Scientist: The target is a YCII-related domain-containing protein from Boletales, possibly just one domain of it. Its sequence is: MRLMTYPVGRRHFTASAQRQQTYIVWAPDNTDEGALARRMAVRQKHFVAANKLIKQGILKVAGGLLTPDTQDAAPGNRRFVGSALLYEAENLDAVRKFVEQDLYWTENVWDKDKIVILPIIMATTLQERAGIT

The starting design is a 69-residue minibinder: MKTNEEIIEELEELREKVYEAASAQDDLLKAVLEKSKKIAEKFLPNFQDADEEFESVVNFIDGLIDALE

Folding the sequences together gives this model.
Amino acid sequence: MRLMTYPVGRRHFTASAQRQQTYIVWAPDNTDEGALARRMAVRQKHFVAANKLIKQGILKVAGGLLTPDTQDAAPGNRRFVGSALLYEAENLDAVRKFVEQDLYWTENVWDKDKIVILPIIMATTLQERAGIT
Amino acid sequence: MKTNEEIIEELEELREKVYEAASAQDDLLKAVLEKSKKIAEKFLPNFQDADEEFESVVNFIDGLIDALE
Repeated sequence: MRLMTYPVGRRHFTASAQRQQTYIVWAPDNTDEGALARRMAVRQKHFVAANKLIKQGILKVAGGLLTPDTQDAAPGNRRFVGSALLYEAENLDAVRKFVEQDLYWTENVWDKDKIVILPIIMATTLQERAGIT
Repeated sequence: MKTNEEIIEELEELREKVYEAASAQDDLLKAVLEKSKKIAEKFLPNFQDADEEFESVVNFIDGLIDALE
């Protein structure tokens, strides 16, 4: 039995004119001995590609995940365990295609069996968190 | 005197050259890794340090472009 409901949060959902939705990707790295070296051998190309997606408004967040004990280490001593990304895309299939085209996918940096892709409802806008006003 | 738009164009060209250099560094690490896993692992921290330097330069360029827009 439904009671009277209000249209809650409609003004709080900033939808693009193109009906973009937000998706989080958590992509653990492979754990074999060579995984870090493979990541590093394509990391700059991955960064360049990520920057293009950022300029297109497709990628909103991209970062390397670190072991907690190396979070304050100098760059050469950091230990990466994966990536975290936030996409704006029309649907889940579009995000999956971007993930599968990523060098970390094609060069076996990411553990393809452990990648999580889920839609996310943002509690805050990315514009407010980035300081864009 | 250059306009803001002219300076931004030159900064975008500089950013592209930095990307090219960073991509070449990836290719060199891959080549070293193919020659010797032991040598690649010994210098891996140095490649990680250099990655941050490329990213810092790109971040500086992007910040300056934003300030001129």

Where does it sit?

Colleague: Two binder helices lie against the target's helical stretch from L36 to K55 and a patch around P75, G76 and R78. The site mixes hydrophobic surface, exposed backbone and positive charges. All structures and outcomes here are computed, not measured, with each effect judged by comparing predicted interfaces.

Scientist: The first step makes A22M in helix 1 and E41N in helix 2. What happens?

Colleague: The modelled interface improves, and this becomes the running best. Alanine touches only target Q44, whereas methionine also reaches F47 and V48, plausibly covering that hydrophobic patch. Binder position 41 only grazes the target either way. Binder D62 gains a salt bridge to target K55, while binder Y19 loses its hydrogen bond to target N51. Neither change can take sole credit.

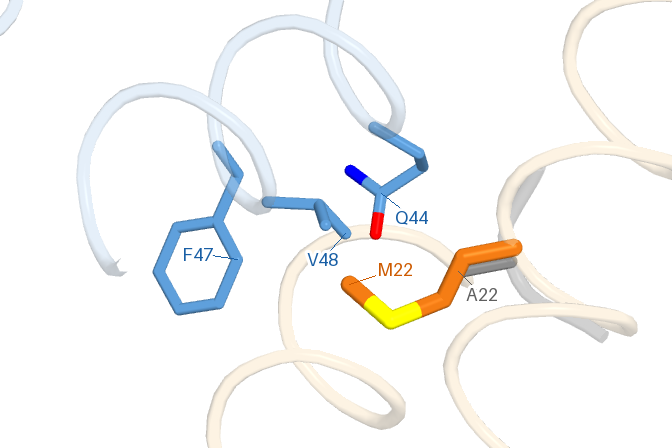
A22M beside target Q44, F47 and V48, with the old side chain gray, the new one orange and target residues blue. Dashes in these pictures mark polar contacts in a single prediction; the text goes by what most predictions agree on, which may be fewer bonds.

Scientist: What about E52Y and E55Y in helix 2?

Colleague: That scores far below the running best. Both glutamates form salt bridges with target R43, and binder E52 also pairs with target R78. The tyrosine variant has no reliable placement, perhaps because neutral rings cannot replace those charges.

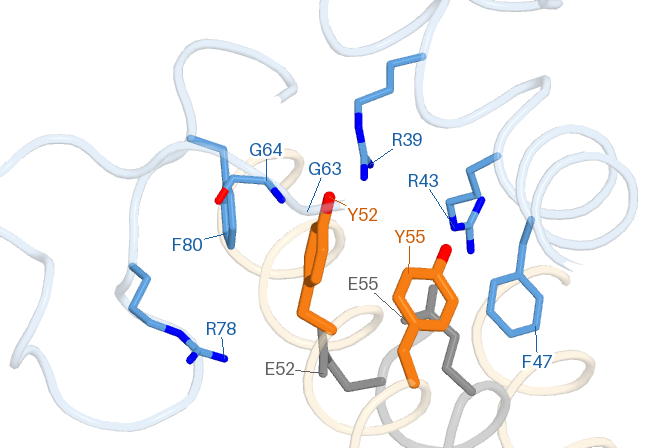
E52Y and E55Y with target residues including R43, F47 and R78.

Scientist: And M22S with P45S?

Colleague: The design is predicted to bind worse. Binder S22 keeps target Q44 but misses F47 and V48, while position 45 in helix 2 still rests on target G76. Lost hydrophobic coverage is a likely cause, though removing proline may matter too.

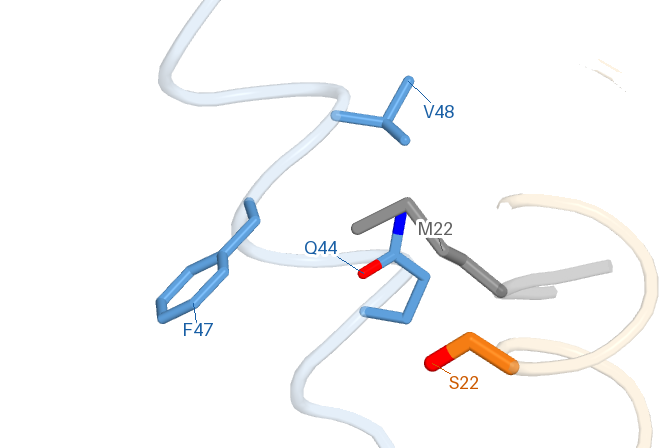
M22S beside target Q44, F47 and V48.

Scientist: How do R15D and L29M in helix 1 fare?

Colleague: The modelled interface deteriorates sharply. Binder R15 lies near the similarly charged target K55, so an acid looks attractive, yet the variant cannot be placed with confidence. Binder L29 sits against target M40 and A41, where methionine might fit poorly, but the cause is unresolved.

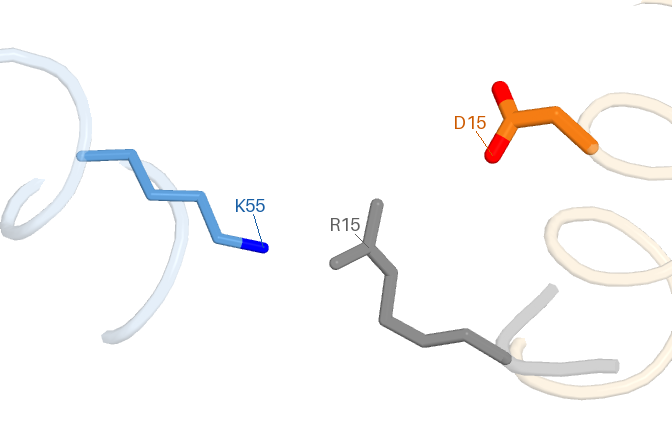
R15D near target K55, with the variant laid onto the earlier pose.

Scientist: What do D26P and K30R do in that helix?

Colleague: Predicted binding is much worse. Binder D26 hydrogen-bonds to the backbone of target Q44 and K45, and binder K30 pairs with target E107. No dependable pose emerges afterwards. Arginine keeps the charge, so I suspect proline, which lacks aspartate's hydrogen-bonding side chain and tends to break helices.

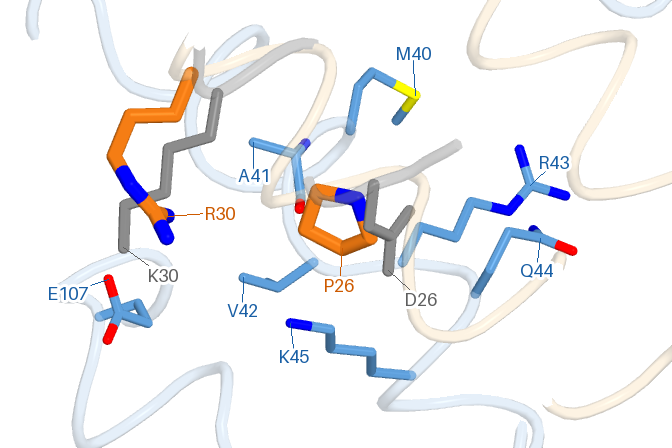
D26P and K30R laid onto the earlier pose, with target M40 through K45 and E107.

Scientist: Suppose M22S comes with Q48E?

Colleague: It scores far below the running best. Binder Q48, in helix 2, hydrogen-bonds to the backbone of target P75 and R78. Glutamate cannot donate hydrogen bonds as glutamine does, which may compound the loss of methionine, but the new pose is too uncertain to tell.

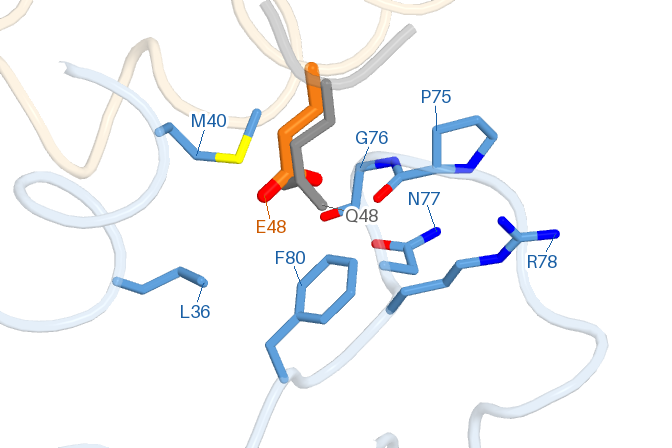
Q48E with target residues including M40, P75, G76 and R78.

Scientist: The next step is L29V with D49K. How does it compare?

Colleague: It scores about level, so the running best stays. Valine preserves leucine's contacts with target M40 and A41. In helix 2, lysine gives up aspartate's hydrogen bond to the backbone of target G76, suggesting that bond is dispensable.

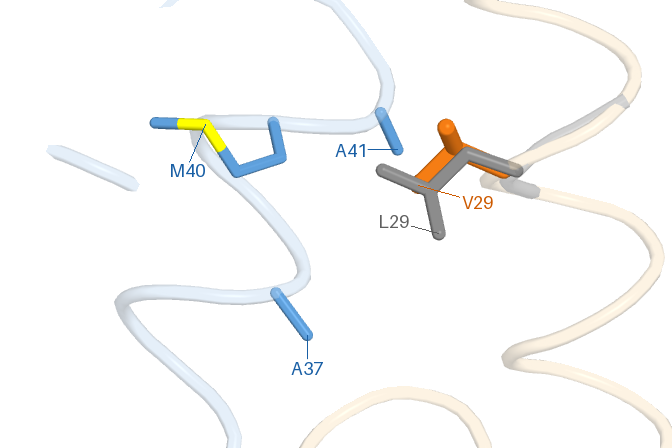
L29V beside target A37, M40 and A41.

Scientist: And E52D alone?

Colleague: That scores above the running best and is carried forward. The shorter acid still touches target P75 and pairs with R78, although the salt bridge to target R43 is absent in this model. The contacts don't explain the gain; perhaps a less flexible side chain costs less to hold in place.

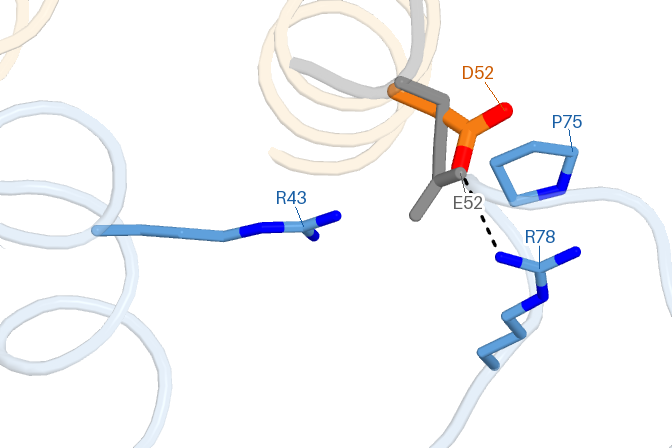
E52D beside target R43, P75 and R78.

Scientist: What comes of D49N with E69Q?

Colleague: The modelled interface deteriorates. Asparagine keeps the bond to target G76, and the binder's terminal residue 69 has no stable contact either way. Binder Y19 and M22 lose contact with target V48 and F47 respectively, though neither change obviously explains why.

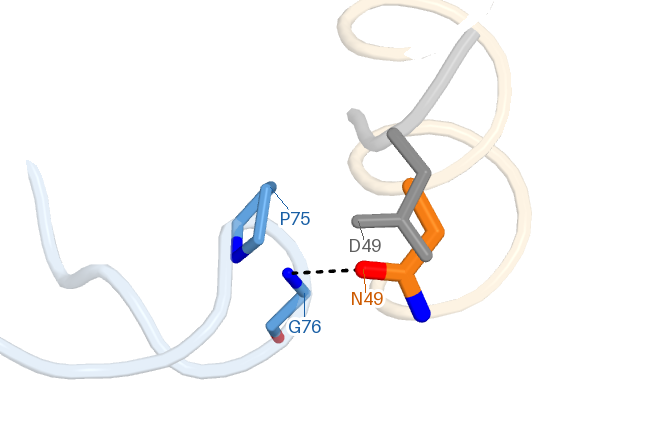
D49N beside target P75 and G76.

Scientist: How about R15Q with D52E?

Colleague: The pair is predicted to bind worse. Glutamine removes a positive charge near target K55, while glutamate retains the contacts with target P75 and R78. Since shortening binder residue 52 helps on its own, lengthening it again is the likelier cost.

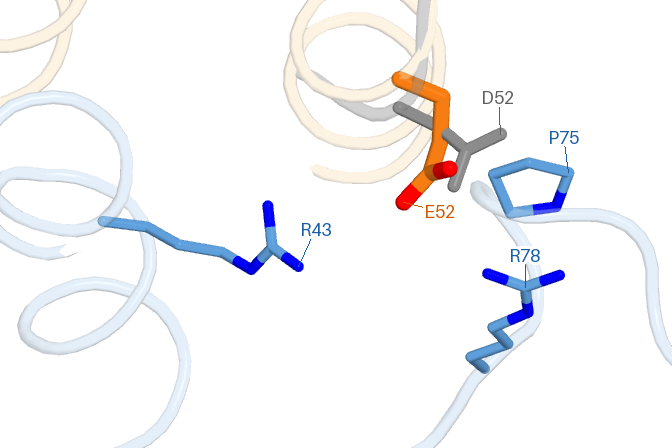
D52E beside target R43, P75 and R78.

Scientist: And Y19L in helix 1 with E55W?

Colleague: They score far below the running best. Leucine loses tyrosine's contact with target V48. Tryptophan still touches target F47 but gives up the salt bridge to R43 and hydrogen bond to Q44. Binder M22 also leaves the hydrophobic patch, so both polar and nonpolar losses probably contribute.

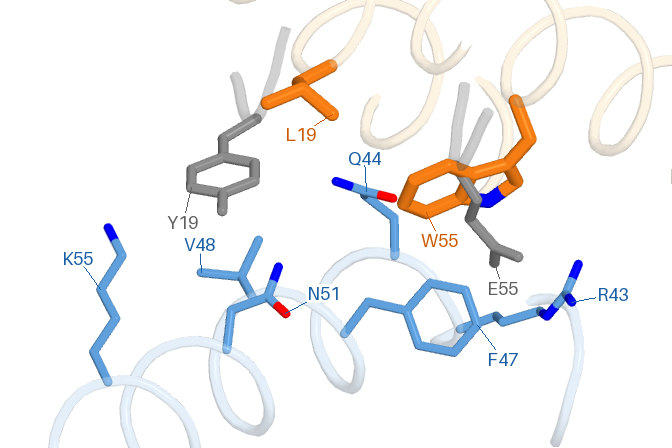
E55W and Y19L with target residues including R43, Q44, F47 and V48.

Scientist: What if Q25H in helix 1 accompanies D49N?

Colleague: The modelled interface improves, and both changes join the running best. Binder residue 25 only brushes target Q44 before and after, and residue 49 keeps its bond to target G76. These contacts leave the gain unexplained.

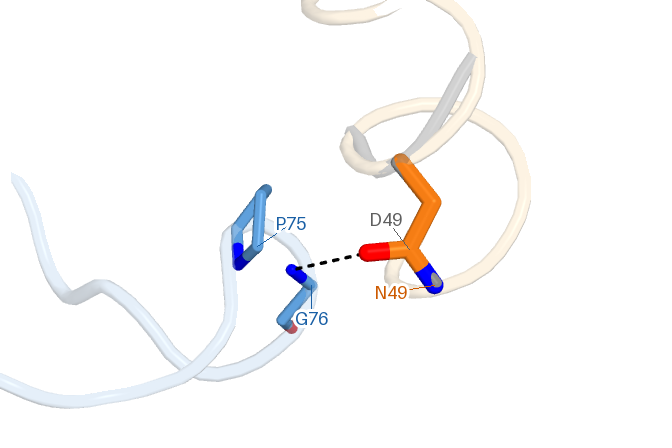
D49N with target P75 and G76.

Scientist: What does V57I do in helix 2?

Colleague: Predicted binding is essentially unchanged, and the change is not kept. Neither side chain steadily touches the target, so the extra carbon presumably has little to offer.

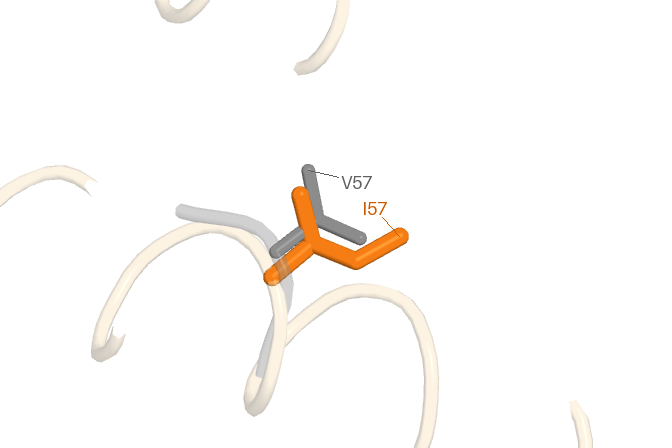
V57I, with no target residue close enough to draw.

Scientist: And S23Q with D26W, both in helix 1?

Colleague: The design is predicted to bind far worse. Binder Q23 makes more contact than serine does, reaching target Q44 and K45. But tryptophan loses aspartate's hydrogen bonds to the target backbone and lies against target M40 and A41. The pose shifts, possibly to accommodate the ring.

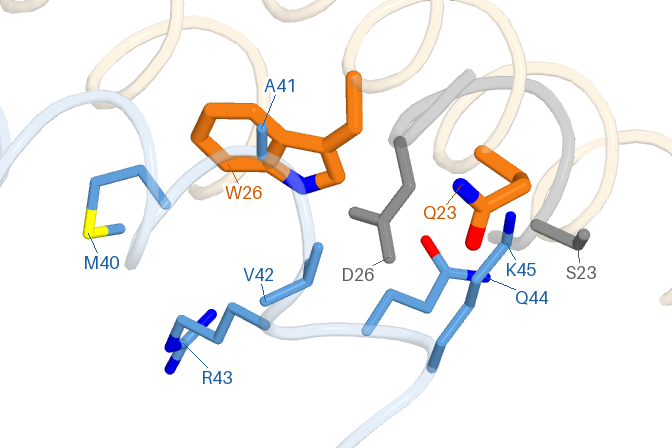
D26W and S23Q beside target M40 through K45.

Scientist: How does the step with D26E and D52E go?

Colleague: The modelled interface deteriorates greatly. Binder E26 still bonds to the target backbone and adds a salt bridge to target K45, while binder E52 keeps the same partners. Elsewhere, binder M22 loses target V48 and binder K30 loses target E107. Longer acids may disturb the overall fit even when their own contacts look good.

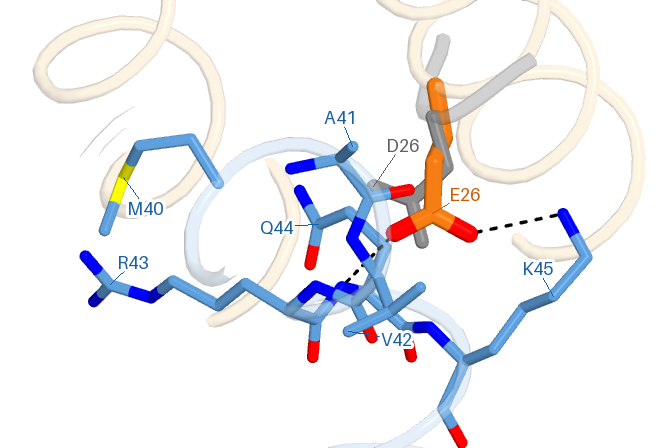
D26E beside target M40 through K45.

Scientist: What about E55Q and D62L in helix 2?

Colleague: That scores below the running best. The acids form salt bridges with target R43 and K55 respectively, whereas neither replacement holds a lasting contact. Charge pairing seems useful here, though the two effects cannot be separated.

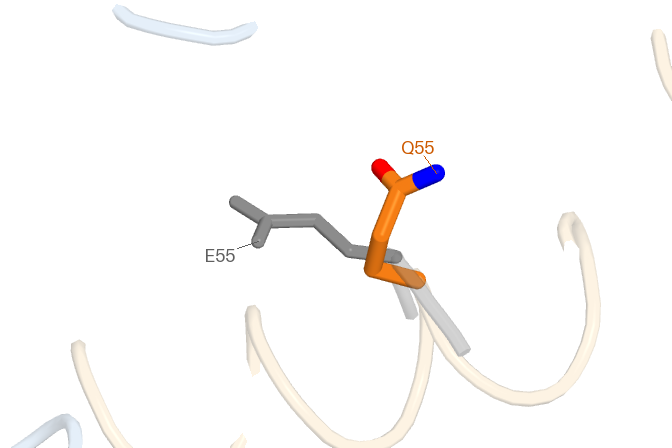
E55Q, with the old binder laid onto the new pose and no target residue close enough to draw.

Scientist: And E69Q by itself?

Colleague: It scores about the same and is left out. Neither residue engages the target steadily. This variant differs from the earlier D49N and E69Q design only by Q25H, which suggests that histidine helps despite its slight contact.

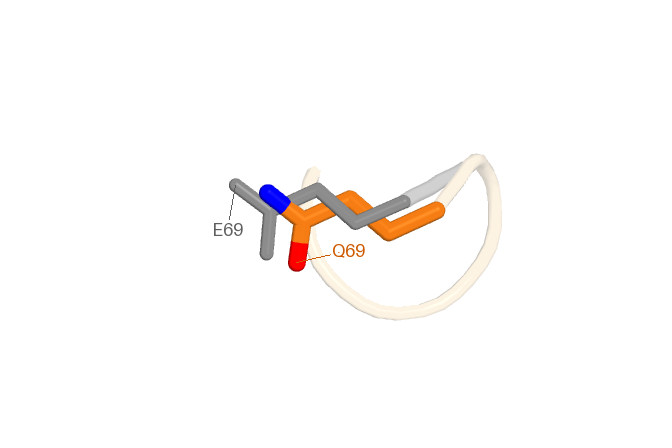
E69Q, with no target residue near enough to show.

Scientist: What happens with M22A and D52E?

Colleague: Predicted binding becomes much worse. Alanine no longer reaches target F47 and V48, and glutamate keeps target R78 but loses R43. Binder E55 also loses its hydrogen bond to target Q44. The result fits a preference for a long hydrophobic residue at 22 and a short acid at 52.

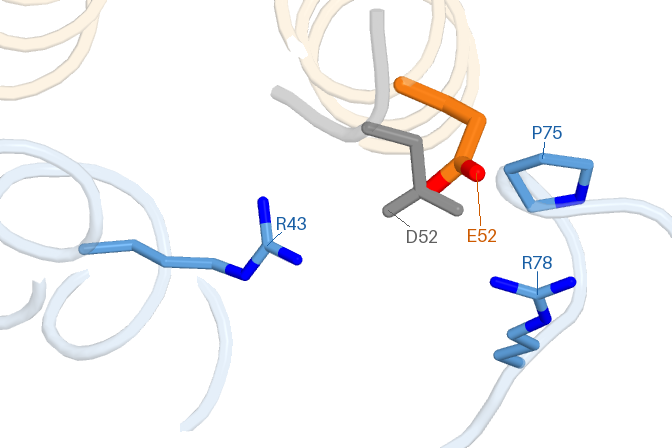
D52E with target R43, P75 and R78.

Scientist: And Q48W?

Colleague: It scores far below the running best. Glutamine fits against target M40 and G76 while bonding to the backbone of P75 and R78. With tryptophan, no trustworthy pose remains, probably because the bulky ring cannot reproduce that fit.

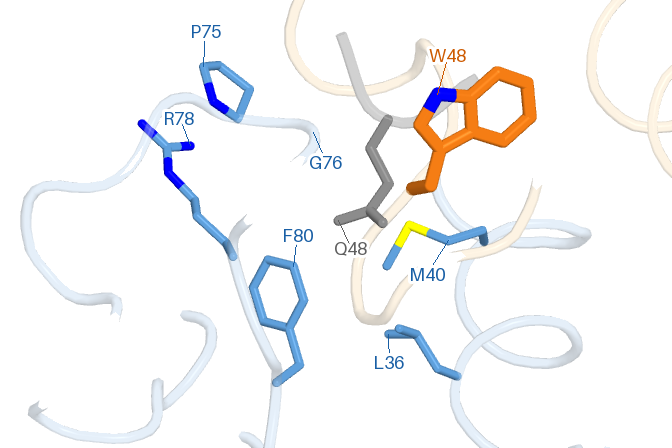
Q48W laid onto the earlier pose, with target residues including M40, P75, G76 and R78.

Scientist: Which design is best overall?

Colleague: The one carrying A22M, Q25H, E41N, D49N and E52D. It scores far above the start, and its interface is confidently predicted: MKTNEEIIEELEELREKVYEAMSAHDDLLKAVLEKSKKIANKFLPNFQNADDEFESVVNFIDGLIDALE

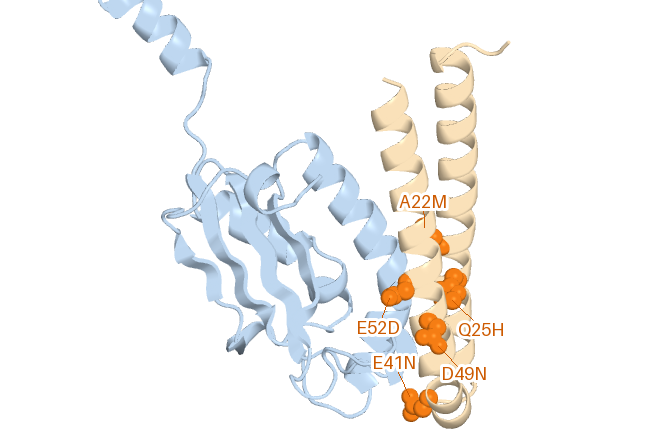
The final complex, with the target pale blue, the binder pale orange and side chains that differ from the start as orange spheres.

Scientist: So what does this target want from a binder?

Colleague: The predictions favor polar side chains sized to meet its exposed backbone: binder D26 against target Q44 and K45, and binder Q48 against target P75 and R78. They favor hydrophobic cover too, with binder Y19, M22 and V58 over target F47 and V48, and binder L29, L33 and L44 around target A37 and M40. Of these, binder L33, L44 and V58 are never varied.

Acids suit the target's positive charges: binder D52 faces target R43 and R78, binder E55 faces target R43, and binder D62 faces target K55. Binder positions 49, 57 and 69 appear more tolerant.

The predictions argue against bulky rings at binder positions 26, 48, 52 and 55, proline at 26, small residues at 22, and longer acids at 26 or 52. Most of those warnings come from paired changes. The clearest single-change preferences are glutamine over tryptophan at 48 and aspartate over glutamate at 52.